Scientist: The target is a glutaredoxin from Bacteroidota.

Target sequence: MRTTENEILVYYNPEQNTARQVLAYARSLVSHVHEVEYHKTRFSTTIWRHILDMLGEPDPKSLLNKAHPFYREHLKGRDFNREDILNIIIRNPDIIRAPIAIRGKRAVFCENPTDILRLGAVAA

Starting minibinder: MDRAFDRLYREALRVARRLSADESLDPEEAFLRLQDRLLERDGDGDITFRDIFRLQRLFRRAYDQ

Structure prediction before any mutation:
Amino acid sequence: MRTTENEILVYYNPEQNTARQVLAYARSLVSHVHEVEYHKTRFSTTIWRHILDMLGEPDPKSLLNKAHPFYREHLKGRDFNREDILNIIIRNPDIIRAPIAIRGKRAVFCENPTDILRLGAVAA
Amino acid sequence: MDRAFDRLYREALRVARRLSADESLDPEEAFLRLQDRLLERDGDGDITFRDIFRLQRLFRRAYDQ
Repeated sequence: MRTTENEILVYYNPEQNTARQVLAYARSLVSHVHEVEYHKTRFSTTIWRHILDMLGEPDPKSLLNKAHPFYREHLKGRDFNREDILNIIIRNPDIIRAPIAIRGKRAVFCENPTDILRLGAVAA
Repeated sequence: MDRAFDRLYREALRVARRLSADESLDPEEAFLRLQDRLLERDGDGDITFRDIFRLQRLFRRAYDQ
């Protein structure tokens, strides 16, 4: 899984305050931005494993908003394996706490809007 | 365009039409399965997110008919 180096994919919730800033930064880095709202496009667990690899995040729980009511009601205090967490994310993407940006085979979890600027750096 | 991707896109359209005729099947689950069928041929990591979006547009057009 990848984009071309001339493209950035931003996977996001438009209701997040950081979303507009992340998208604006993405448009400044490349001429083509895939603005993908996670309610409009769901990715399979196979694609999510690729995304986790690109993020360097082996545990998908690291992506979750633990203050979200769904997490507190259904996930907190229970044991789930990685596949279970990925299936939950796919069906309930609102629990993802920040936008995910992808360029080539690199990804950034955009906890701060400026985190996406790491995708502007050329590999040394 | 790769002939294998053309065949997969035609298969996706057939699947979408079957699913629109069978109300017991969830179109989102069907699309997730189609993504994995596309990726089965991706030994070299050449499948892009753009390919997923093209598949989604074809699937939605066929399903919403």

Colleague: All structures and binding outcomes here are computed, not measured.

Scientist: What does Phe31→Trp + Arg60→Asn, in binder helices 2 and 3, do?

Colleague: The predicted effect is neutral, so the starting design remains our template. Phe31 only grazes the target's Arg42, whereas tryptophan hydrogen-bonds to that residue's backbone. Asn60, however, loses arginine's bond to the backbone of target Lys40, so gain and loss may cancel.

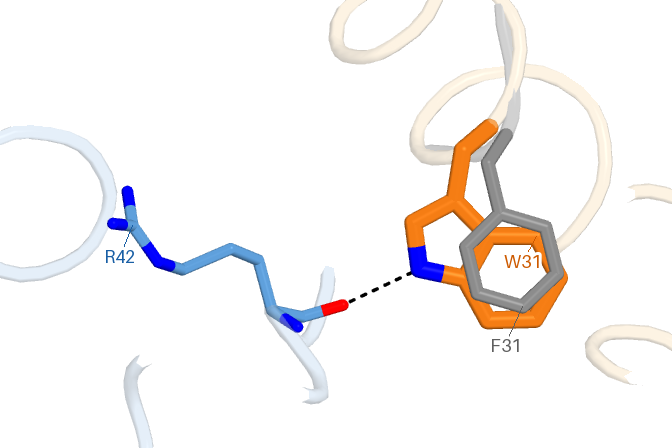
Phe31→Trp, with the old side chain gray, the new one orange and target Arg42 blue. In every panel, a dashed line is a polar contact in that particular model; the discussion ignores those that don't recur across predictions.

Scientist: And Leu32→Met + Asp36→Gln + Asp42→Met?

Colleague: This variant is predicted to destabilize the complex. In helix 2, Met32 keeps leucine's contacts with target Arg42 and Ile90 but loses Phe43 and Ser44. Gln36 gives up aspartate's hydrogen bonds to target Ser44 and Thr46, whose hydroxyls suit a carboxylate. Either loss could matter; the binder's loop position 42 makes no lasting contact before or after.

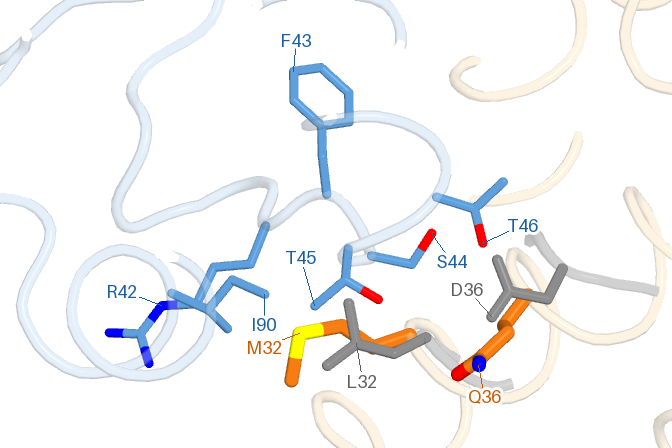
Leu32→Met + Asp36→Gln beside target Arg42, Phe43, Ser44, Thr46 and Ile90.

Scientist: What about Leu19→Ala + Phe53→Leu?

Colleague: The predicted effect is positive, and both edits enter the template. In helix 3, Leu53 still rests against target His34 and Val36 but lacks phenylalanine's reach to Leu9 and Phe43, while binder Phe49 gains target Thr3. Position 19, in helix 1, stays off the interface. Leucine may fit more comfortably at 53, but neither edit can be credited alone.

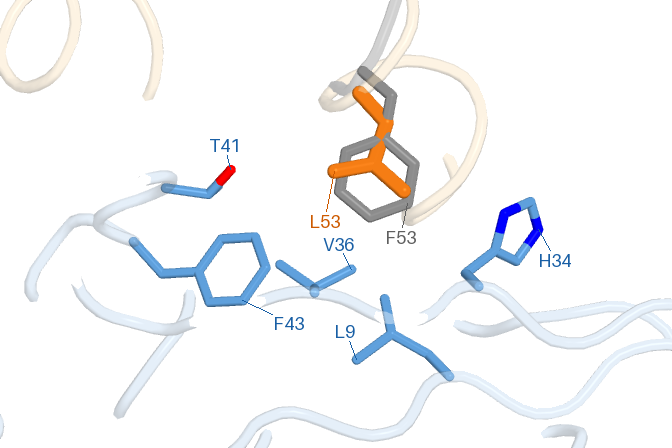
Phe53→Leu among target Leu9, His34, Val36, Thr41 and Phe43.

Scientist: How does Phe49→Tyr + Arg50→Ile + Leu53→Ala, all in helix 3, fare?

Colleague: It is predicted to destabilize the complex greatly. Phe49 sits in a hydrophobic pocket that includes target Leu9, Phe43, Ile47, Ile51, Met54 and Ile102. Tyrosine, with its added hydroxyl, loses target Thr3, Leu9 and a backbone hydrogen bond with Arg2. Ile50 trades a salt bridge to target Glu7 for contact with Thr3 and His34, and Ala53 retains only Val36.

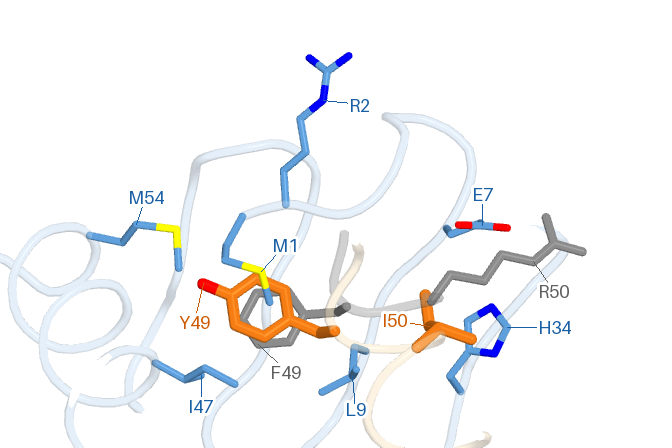
Phe49→Tyr + Arg50→Ile with target Arg2, Glu7, Leu9, His34 and Met54.

Scientist: What happens with Leu32→Ile + Arg50→Pro + Arg60→Lys?

Colleague: Predicted stability is about unchanged. Ile32 loses target Phe43 and Ile90, Pro50 touches target His34 instead of pairing with Glu7, and Lys60 drops the bond to target Lys40. Those interactions appear dispensable here, though the template stays as it is.

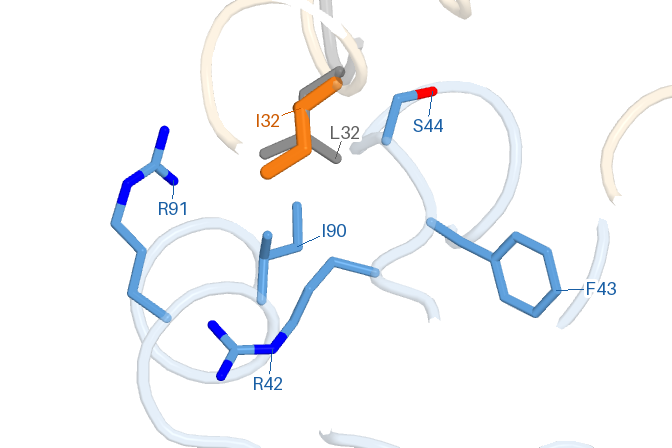
Leu32→Ile near target Arg42, Phe43, Ser44, Ile90 and Arg91.

Scientist: And Ile47→Tyr + Phe49→Leu + Gln56→Val?

Colleague: The predicted effect is strongly negative. Leu49 no longer reaches target Phe43, Ile47, Ile51 or Met54, probably leaving the pocket underfilled. In helix 3, Val56 still touches target Thr41 but cannot make glutamine's hydrogen bonds to it and the Lys40 backbone. The binder's loop residue 47 just brushes target Met1 either way.

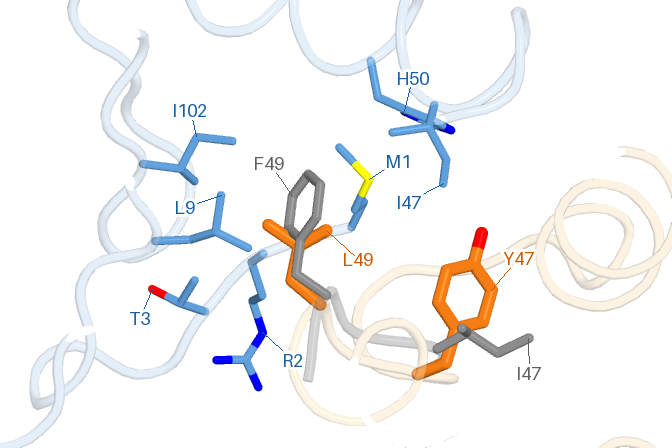
Ile47→Tyr + Phe49→Leu with target Met1, Arg2, Leu9, Ile47 and Ile102.

Scientist: What comes of Glu28→Trp + Phe49→Glu?

Colleague: A large destabilization is predicted. No reliable binding arrangement emerges, so the new contacts are unknown. Glu28, in helix 2, only skims target Arg42 in the template. Burying a charge in Phe49's hydrophobic pocket seems the likelier problem.

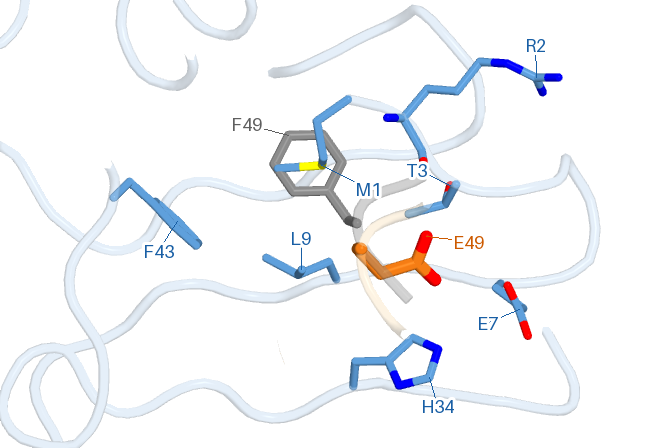
Phe49→Glu with target Met1, Arg2, Glu7, Leu9 and Phe43.

Scientist: How about Glu29→Asp + Leu39→Ile + Leu53→Ala?

Colleague: Here the predicted effect is negative. The helix 2 edits preserve their partners: Asp29 still forms a salt bridge with target Arg91, and Ile39 still meets target Met1, Thr46 and Ile47. Ala53 loses target Val36 and hardly reaches His34, suggesting that a methyl group is too small there.

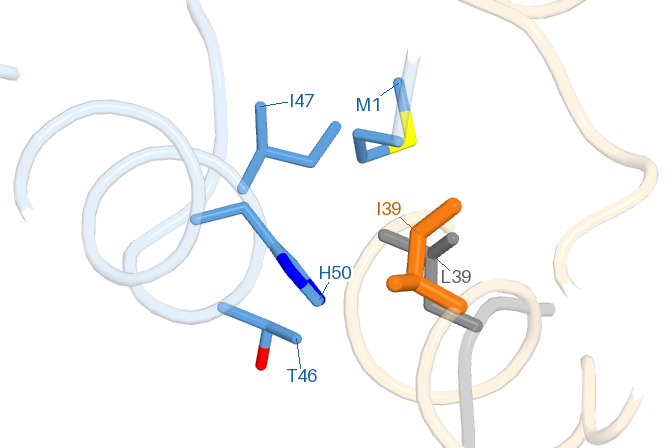
Leu39→Ile beside target Met1, Thr46, Ile47 and His50.

Scientist: And Glu29→Asp + Ile47→Leu?

Colleague: That pair is predicted to leave stability much the same. Asp29 switches its salt bridge from target Arg91 to Arg42, and binder Leu47 makes fuller contact with target Met1. The chemistry is conserved at both sites, which may be why little changes. Neither edit is kept.

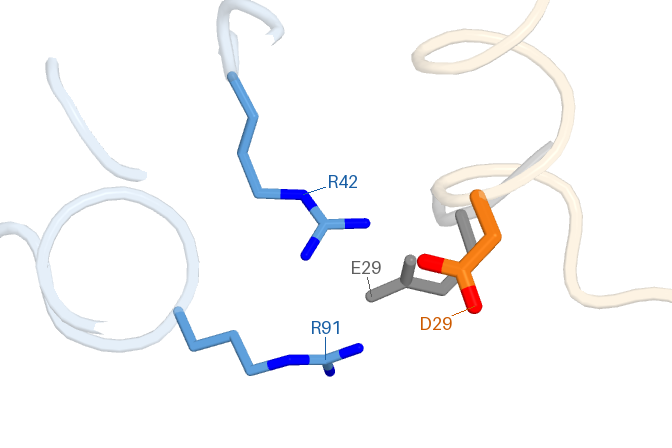
Glu29→Asp with target Arg42 and Arg91.

Scientist: What does Phe49→Leu + Arg50→Gln + Leu53→Val give?

Colleague: It is predicted to destabilize the complex. Leu49 loses target Leu9, Ile47, Ile51 and Met54, again suggesting a poorly filled pocket. Gln50 replaces the salt bridge to target Glu7 with a hydrogen bond, and Val53 exchanges target His34 for Phe43.

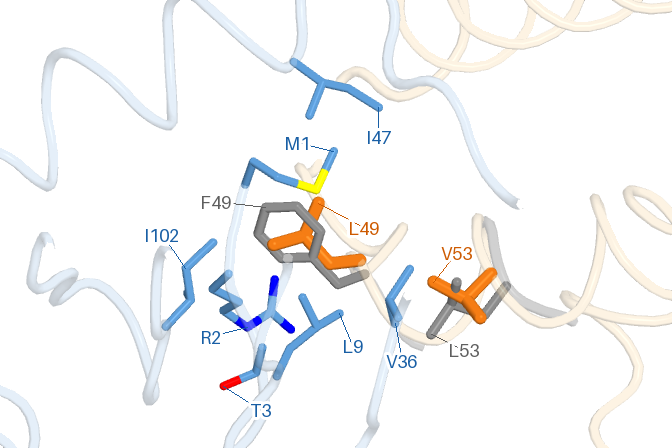
Phe49→Leu + Leu53→Val among target Met1, Leu9, Val36, Ile47 and Ile102.

Scientist: What about Ile47→Val + Phe49→Met + Ile52→Thr?

Colleague: The predicted effect is large and negative, although binder Val47 gains a backbone hydrogen bond with target Arg2. Flexible Met49 misses the ring's contacts with target Ile47, Ile51, Met54 and Ile102. In helix 3, Ile52 lies against target Phe43 and Ile47, which the smaller, polar threonine scarcely reaches. Together they probably thin out the interface's hydrophobic center.

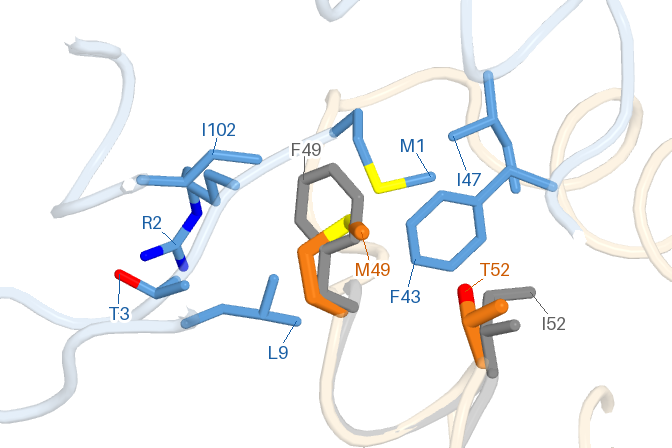
Phe49→Met + Ile52→Thr with target Leu9, Phe43, Ile47 and Ile102.

Scientist: And Glu29→Pro + Leu32→Ile + Gln35→Asn, all in helix 2?

Colleague: They are predicted to destabilize the complex severely. Pro29 loses the salt bridge to target Arg91, and Ile32 keeps only target Ser44. The shorter Asn35 lacks glutamine's hydrogen bonds to the backbone of target Arg42 and Ser44. Since Ile32 is tolerated in an earlier variant, the other edits are likelier causes.

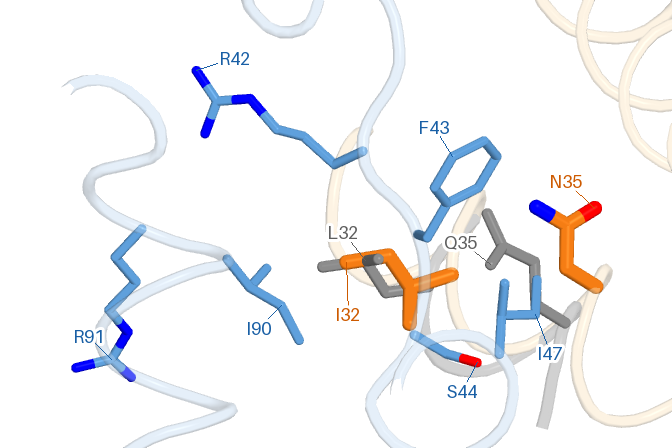
Leu32→Ile + Gln35→Asn near target Arg42, Phe43, Ser44, Ile47 and Ile90.

Scientist: How does Gln35→Arg + Phe49→Ile turn out?

Colleague: Its predicted effect is strongly negative, with no trustworthy bound structure to inspect. Arginine may be too long to reproduce glutamine's bonds to the target backbone, and branched isoleucine may fit poorly where a flat ring sat.

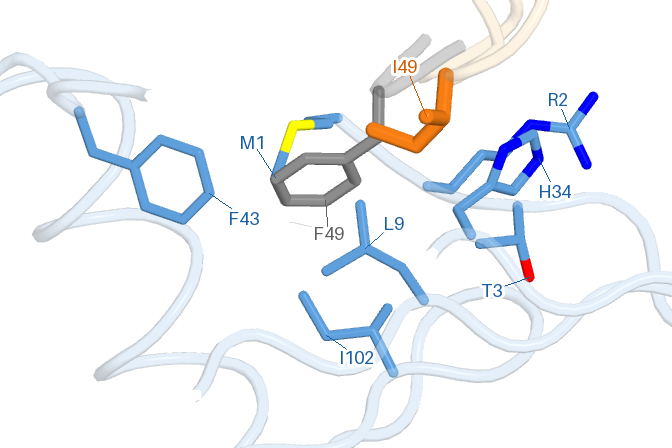
Phe49→Ile with target Met1, Leu9, His34, Phe43 and Ile102.

Scientist: What happens with Leu8→Met + Leu13→Arg + Arg61→Ala?

Colleague: This variant is predicted to stabilize the complex and becomes the template. Positions 8 and 13 lie in helix 1, and 61 in helix 3. None steadily touches the target before or after, so the contacts don't explain the gain.

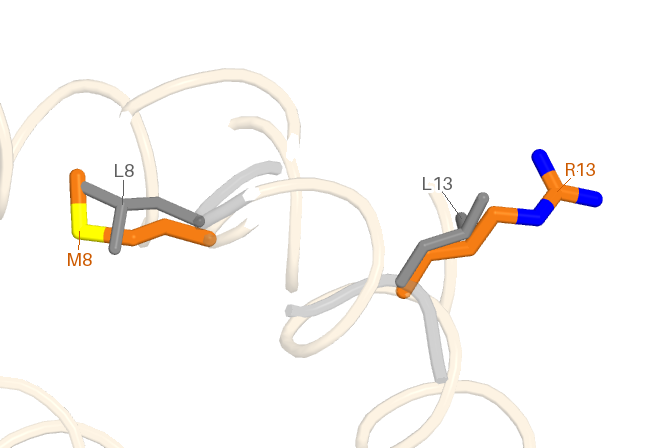
Leu8→Met + Leu13→Arg, with no target residue near enough to show.

Scientist: And Arg18→Glu + Glu29→Asp + Ile47→Val?

Colleague: The predicted effect is negative, for no reason evident at the interface. Position 18, in helix 1, stays out of contact, Asp29 keeps the salt bridge to target Arg91, and binder Val47 sits more snugly against target Met1.

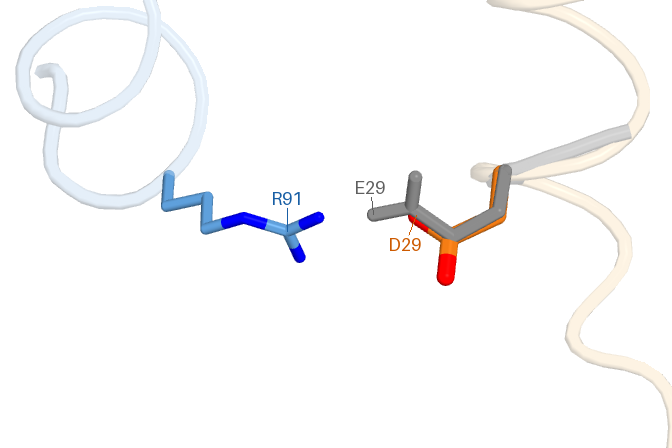
Glu29→Asp beside target Arg91.

Scientist: What about Phe49→Asn + Ile52→Met?

Colleague: The pair is predicted to destabilize the complex greatly, and the binder cannot be placed with confidence. Both original residues contact target Phe43 and Ile47. Small, polar asparagine probably suits that greasy surface badly, though methionine may contribute.

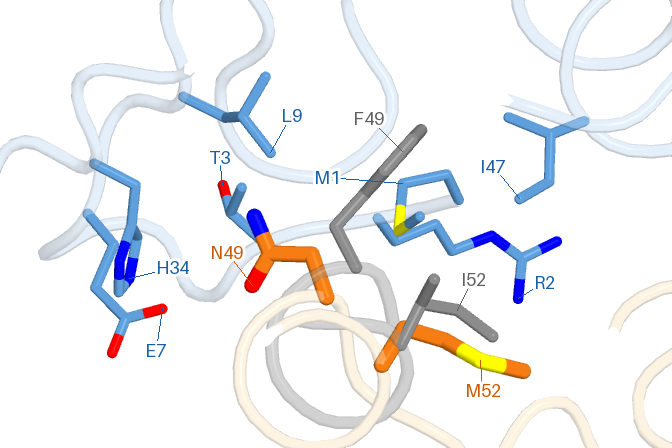
Phe49→Asn + Ile52→Met with target Met1, Arg2, Leu9, His34 and Ile47.

Scientist: Which design is best overall?

Colleague: The one carrying Leu8→Met + Leu13→Arg + Leu19→Ala + Phe53→Leu + Arg61→Ala. Its interface is confidently modelled, and its complex is predicted to be far more stable than the starting one.

Final sequence: MDRAFDRMYREARRVARRASADESLDPEEAFLRLQDRLLERDGDGDITFRDILRLQRLFRAAYDQ

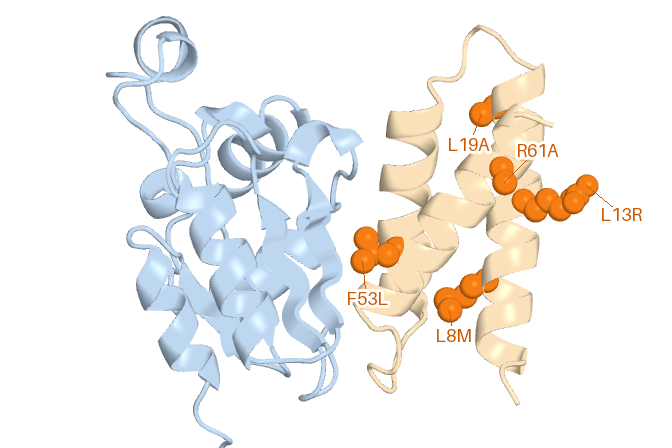
The final complex, with the target pale blue, the binder pale orange and side chains that differ from the start as orange spheres.

Scientist: So what does this target want from a binder?

Colleague: The predictions favor phenylalanine at binder position 49, filling the hydrophobic pocket while its backbone bonds to target Arg2. Every variant replacing it fares worse, though each carries other edits too. Around it, they favor aliphatic side chains at 32, 39, 52 and 53, with leucine at 53.

The favored polar contacts come from Gln35 and Gln56, long enough to reach the target backbone, Asp36 facing target Ser44 and Thr46, and glutamate at 29 near target Arg91. Binder Arg50 and Arg60 appear more replaceable.

Judging from combined edits, the predictions argue against smaller or more polar residues at 49 and 52, alanine at 53, proline at 29, and losing the hydrogen bonds at 35, 36 and 56.